A nanobody against a Gcp-like protein, one mutant at a time

The target, a Gcp-like domain-containing protein from Candidatus Levybacteria: MNRLYIDTRDNKKIVVRLNKDRKIFEAVSVASIQKAQATLPLIEKVLKKAKLEIGNIHEIDIEKGPGSFTGLRVGISIANALSFAGLVRVNGRKIGKIEEPRY

The starting binder, a nanobody: EVQLVESGGGLVQPGGSLRLSCAASGRDLNYFIVGWFRQAPGKGRELVASIMDYFKYTYYPDSVEGRFTISRDNAKRMVYLQMNSLRAEDTAVYYCAAFAFGPPNDPTLYWGQGTQVTVSS

The site was largely helical and hydrophobic. It included target L40, I43, E44, L47 and I54, a helical stretch from V74 to A85, and the loop residues G86 and L87. The binder covered it with its three variable loops, CDR1, CDR2 and CDR3, and part of its framework. Residue numbers ran sequentially along each chain, with no antibody scheme.

The structures and every gain or loss in binding came from computation, and none was checked by experiment. Each mutant was made from, and compared with, the best design so far, called the incumbent.

The first mutant combined Y54->F in CDR2 with D106->Y in CDR3, and predicted affinity increased. Without its hydroxyl, binder residue 54 lost a hydrogen bond to target E44, but its ring still lay against L40, P41 and E44. Binder residue 106 traded a salt bridge with target R73 for packing against R73 and S77. Those polar bonds therefore seemed dispensable, although neither substitution could be credited alone. This mutant became the incumbent.

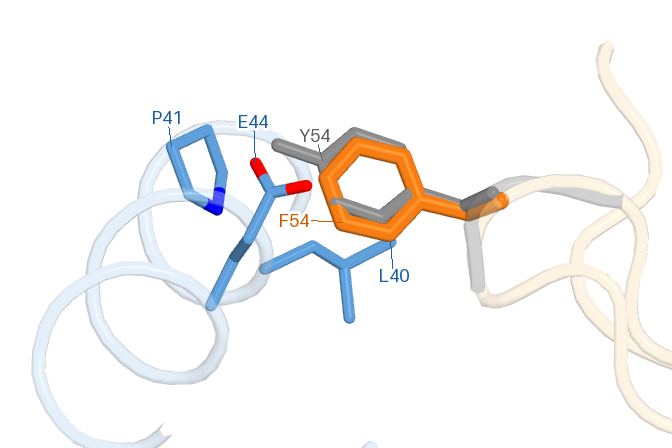
Binder Y54->F beside target L40, P41 and E44, with the old side chain in gray, the new one in orange and target residues in blue. The close-ups each come from a single predicted structure, whose polar contacts are dashed; the text follows the consensus of the predictions, so the two can differ.

Next came P107->L in CDR3, which was predicted to be beneficial. Both proline and leucine touched target S77 and I78, but the leucine also formed a hydrogen bond from its backbone to S77. Proline restricts the backbone and has no amide hydrogen, so replacing it may have let the loop meet the helix more favorably. The substitution was carried forward.

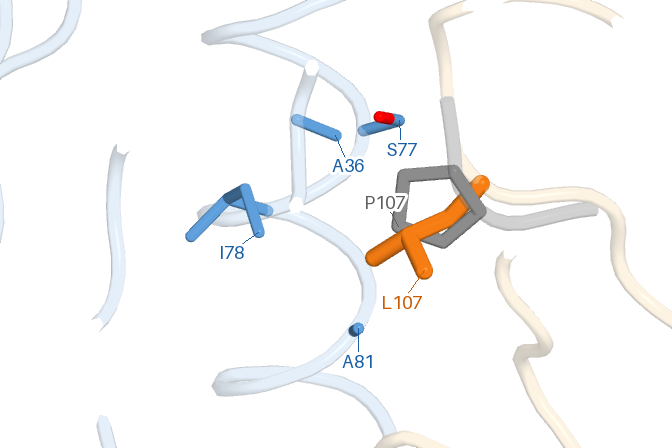
Binder P107->L with target A36, S77, I78 and A81.

With N30->I and F32->M together in CDR1, the nanobody was predicted to bind more weakly. Binder N30 had only grazed target Q37, whereas F32 had rested on target L40, A81 and L82. Neither replacement kept a steady contact. Losing the ring from that hydrophobic patch seemed the likelier cause, though the pair left this unproven.

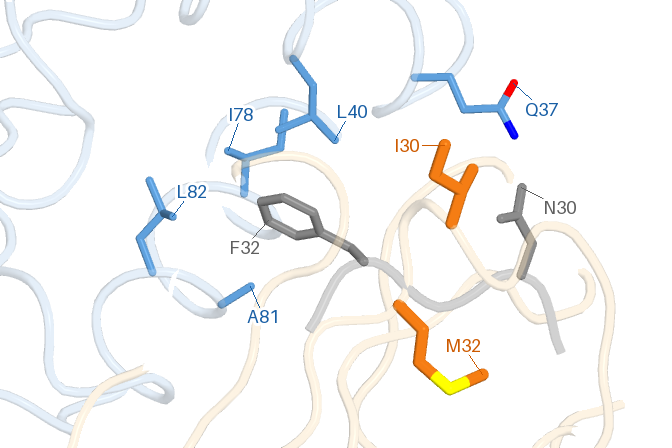
Binder N30->I and F32->M with target Q37, L40, I78, A81 and L82.

The single substitution F99->I in CDR3 decreased predicted affinity. The phenylalanine had touched target N80, A81 and F84, and isoleucine no longer reached N80. Binder I33 also lost contact with target L82. A shorter, branched side chain probably covered this helical surface less well than a flat ring.

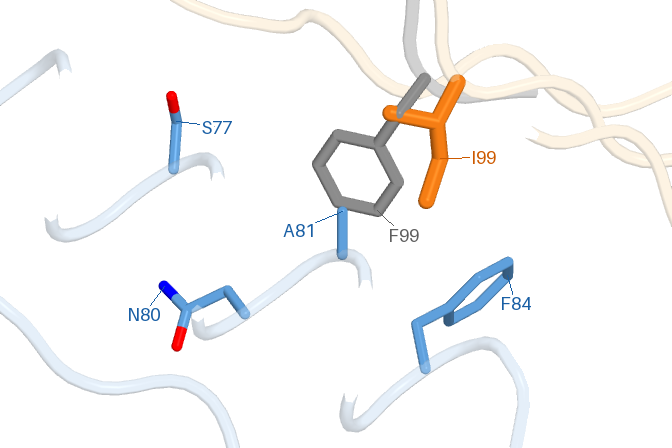
Binder F99->I with target S77, N80, A81 and F84.

For F54->R, predicted affinity was lower. Arginine kept the phenylalanine's contacts with target L40 and E44 and added a salt bridge to E44, while neighboring binder F55 shifted from target L40 to E44. Charged groups pay a price for leaving water, and here the charge pair apparently did not make up for the lost ring.

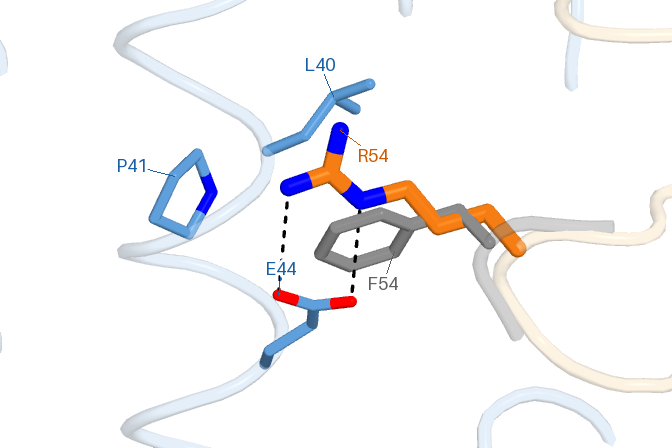
Binder F54->R with target L40, P41 and E44.

A mutant carrying Y57->L in CDR2 and L109->P in CDR3 was expected to be a much weaker binder. The tyrosine had spanned target I54, G55 and L87, but leucine reached only L87. Proline at binder position 109 still touched target F84, although binder A97 no longer did. Reduced coverage, a constrained CDR3 backbone or both could have been responsible.

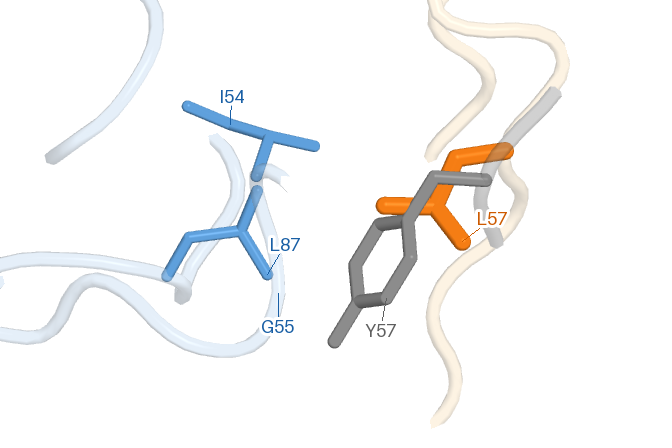
Binder Y57->L with target I54, G55 and L87.

When F99->L was paired with F101->I, predicted affinity decreased sharply. Binder residue 99 kept target A81 but let go of N80 and F84, and binder residue 101 kept target A36 but let go of Q37 and L40. Both replacements were still hydrophobic, which suggested that the size and shape of one or both CDR3 rings mattered too.

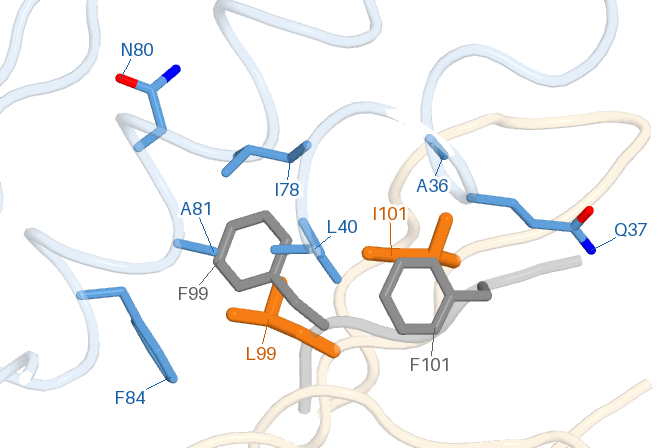
Binder F99->L and F101->I with target A36, Q37, L40, I78, N80, A81 and F84.

On its own, F54->G was predicted to be deleterious. The ring had lain against target L40 and E44, and glycine made no lasting contact in its place. This supported the idea that the ring's packing was useful, although glycine may also have loosened CDR2.

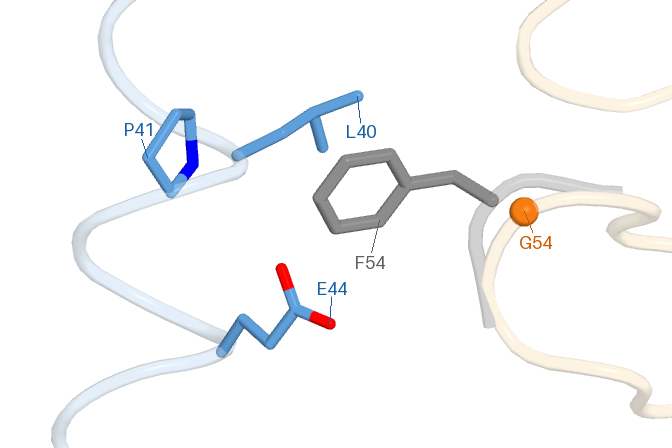
Binder F54->G with target L40, P41 and E44.

Combining F55->I with F101->H gave a much lower predicted affinity. Binder F55 had lain among target L40, I43 and I54, and isoleucine retained only I54. Histidine at binder position 101 stayed with target Q37 but lost A36 and L40. Both loops thus gave up hydrophobic contact, a plausible cause that could not be divided between them.

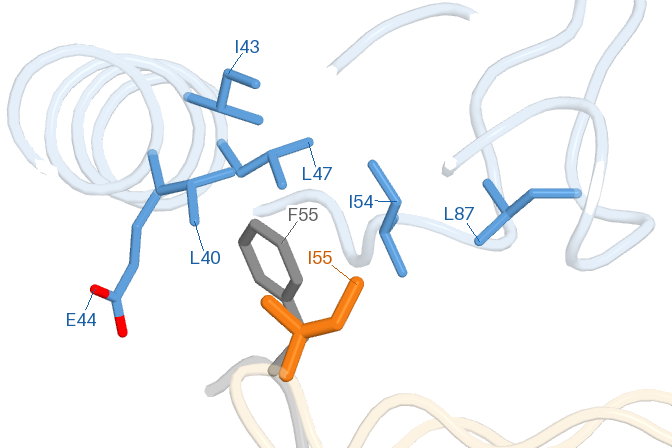
Binder F55->I with target L40, I43, E44, L47, I54 and L87.

The mutant with M52->V in CDR2 and Y106->D in CDR3 was predicted to bind more tightly. Methionine had touched target I54 and L82, while valine touched L82 and L87. The tyrosine had hydrogen-bonded to target R73 and leaned on R73 and V74. The restored aspartate did not resume its original salt bridge, but settled against target K35 and A36 and hydrogen-bonded to the A36 backbone. Elsewhere, binder N30 gained a hydrogen bond to target Q37, and binder Y59 reached target L87.

Because position 106 had now changed in both directions within favorable pairs, neither residue there was clearly superior, and its surroundings may have decided which fitted. This mutant became the incumbent, with binder F54 and L107 retained.

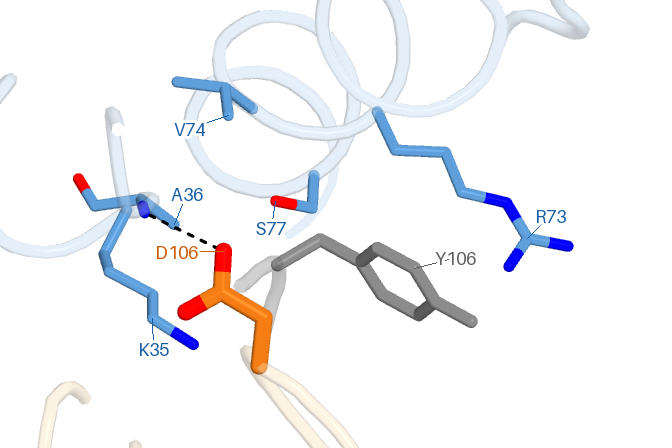
Binder Y106->D with target K35, A36, R73, V74 and S77.

The adjacent substitutions F54->N and F55->G were predicted to be strongly deleterious. In the incumbent, binder F54 had covered target L40 and E44, and binder F55 had covered target I43, E44, L47 and I54. The mutant could not be placed reliably on the target, so its contacts were unknown. Removing both rings plausibly deprived CDR2 of much of its hydrophobic face.

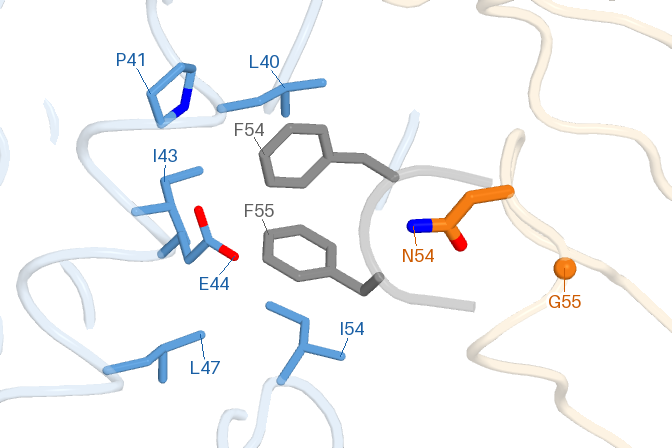
Binder F54->N and F55->G, laid onto the incumbent's pose, with target L40, P41, I43, E44, L47 and I54.

With F55->L and L107->F, predicted affinity was far lower. Leucine at binder position 55 kept target E44, L47 and I54 but lost I43. The new ring at binder position 107 reached beyond target S77 to A36, V74 and I78, while binder F32 lost target I78 and L82. The bulkier residue may have gained its contacts at the expense of F32, or the missing ring at 55 may have been the main cost.

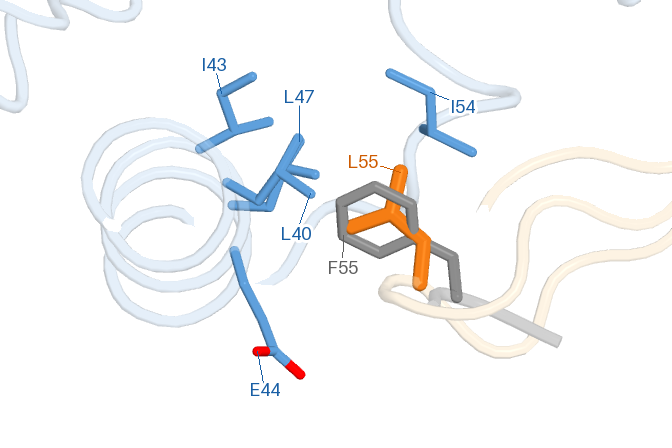
Binder F55->L with target L40, I43, E44, L47 and I54.

Y57->D together with F99->G produced a mutant predicted to bind much more weakly. The aspartate kept target I54, lost G55 and L87, and brought its negative charge near target E53. The glycine abandoned target A81 and F84. Charge repulsion and lost packing could each have contributed.

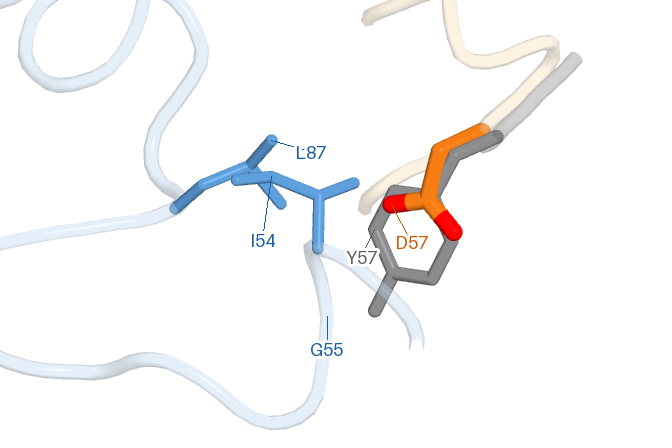
Binder Y57->D with target I54, G55 and L87.

Pairing F54->H with L107->E greatly decreased predicted affinity. Histidine stayed against target L40 and hydrogen-bonded to E44. Glutamate gave up the leucine's contact with target S77 and only brushed R73, and binder D106 lost its hold on target K35 and A36. A disturbed CDR3 offered one explanation, and a more polar ring at binder position 54 another.

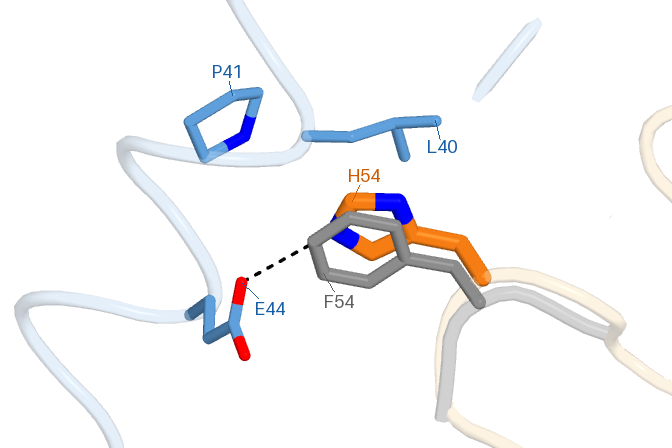
Binder F54->H with target L40, P41 and E44.

The mutant bearing F32->L and F101->S was expected to be a weaker binder. Binder F32 had contacted target L40, I78, A81 and L82, and binder F101 had contacted target A36, Q37, L40 and I78. Both replacements met only target Q37, the serine through a hydrogen bond. That polar contact apparently did not replace the packing over the hydrophobic patch.

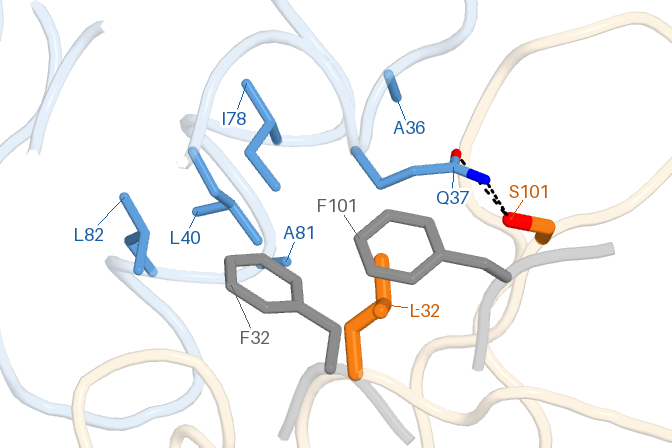
Binder F32->L and F101->S with target A36, Q37, L40, I78, A81 and L82.

When F32->L came with F54->N instead, predicted affinity was much lower. Where the rings had packed, leucine only skimmed target L40 and A81, and asparagine scarcely reached target L40 and E44. Binder V52 also lost target L82. Binder D106 regained its salt bridge with target R73, but the thinner packing probably outweighed it.

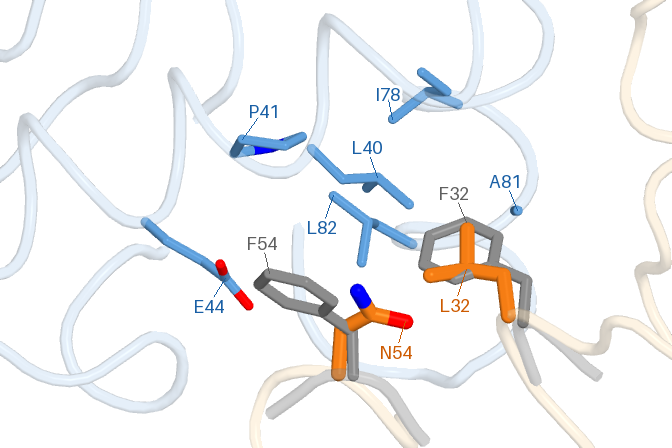
Binder F32->L and F54->N with target L40, P41, E44, I78, A81 and L82.

The combination of F32->V and F55->W was predicted to be deleterious. Tryptophan kept target I43, L47 and I54, added L40 and hydrogen-bonded to E44. Valine retained only a faint touch on target L40 from the patch that binder F32 had covered. The contacts pointed to position 32 as the likelier cost, leaving the effect of tryptophan alone unknown.

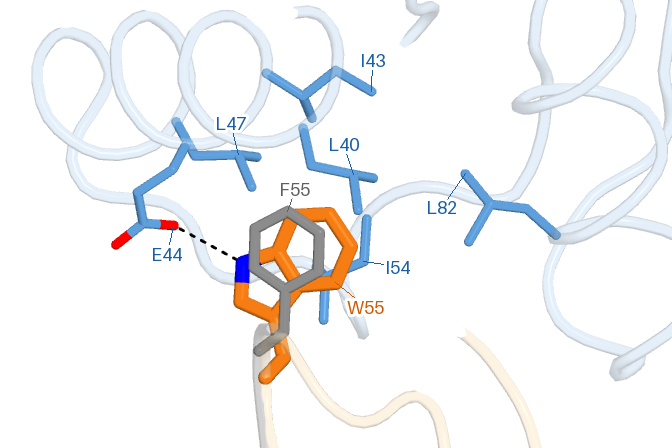
Binder F55->W with target L40, I43, E44, L47, I54 and L82.

The best design overall was therefore the incumbent that carried M52->V, Y54->F and P107->L, with position 106 back at its original aspartate. Its predicted affinity was much higher than that of the starting nanobody, and its interface was modelled with confidence.

The final sequence: EVQLVESGGGLVQPGGSLRLSCAASGRDLNYFIVGWFRQAPGKGRELVASIVDFFKYTYYPDSVEGRFTISRDNAKRMVYLQMNSLRAEDTAVYYCAAFAFGPPNDLTLYWGQGTQVTVSS

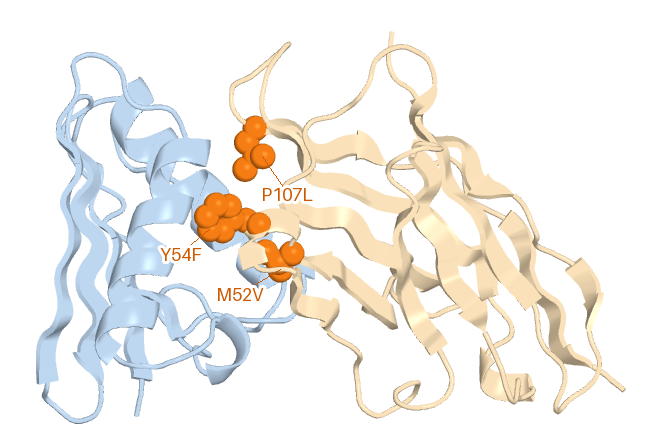
The whole final complex, with the target in pale blue, the binder in pale orange and the side chains that differ from the start as orange spheres.

For this target, the predictions favored a broad hydrophobic face built from aromatic rings. Binder F32 and F101 shared the patch around target L40 and I78, and binder F99 lay on target A81 and F84. In CDR2, F54 and F55 covered the helix bearing target L40, I43, E44 and L47, while binder Y57 spanned target I54, G55 and L87. Single substitutions supported phenylalanine at binder positions 54 and 99, whereas the case for the other rings rested on pairs.

Around those rings, the predictions favored leucine over proline at binder position 107, against target S77. They also favored, as a pair, a compact valine at 52 beside target L82 and L87 and an aspartate at 106 bonded to the backbone of target A36. Binder F37, A97, L109 and W111 surrounded target F84, and binder N30 and S50 hydrogen-bonded to target Q37 and the A85 backbone, respectively, though none of these was tested alone.

The changes to avoid, by these predictions, were shrinking the interface rings, even to other hydrophobic side chains, and probably placing a negative charge near target E53. Above all, the predictions favored keeping the hydrophobic surface covered over trading that packing for a hydrogen bond or a salt bridge.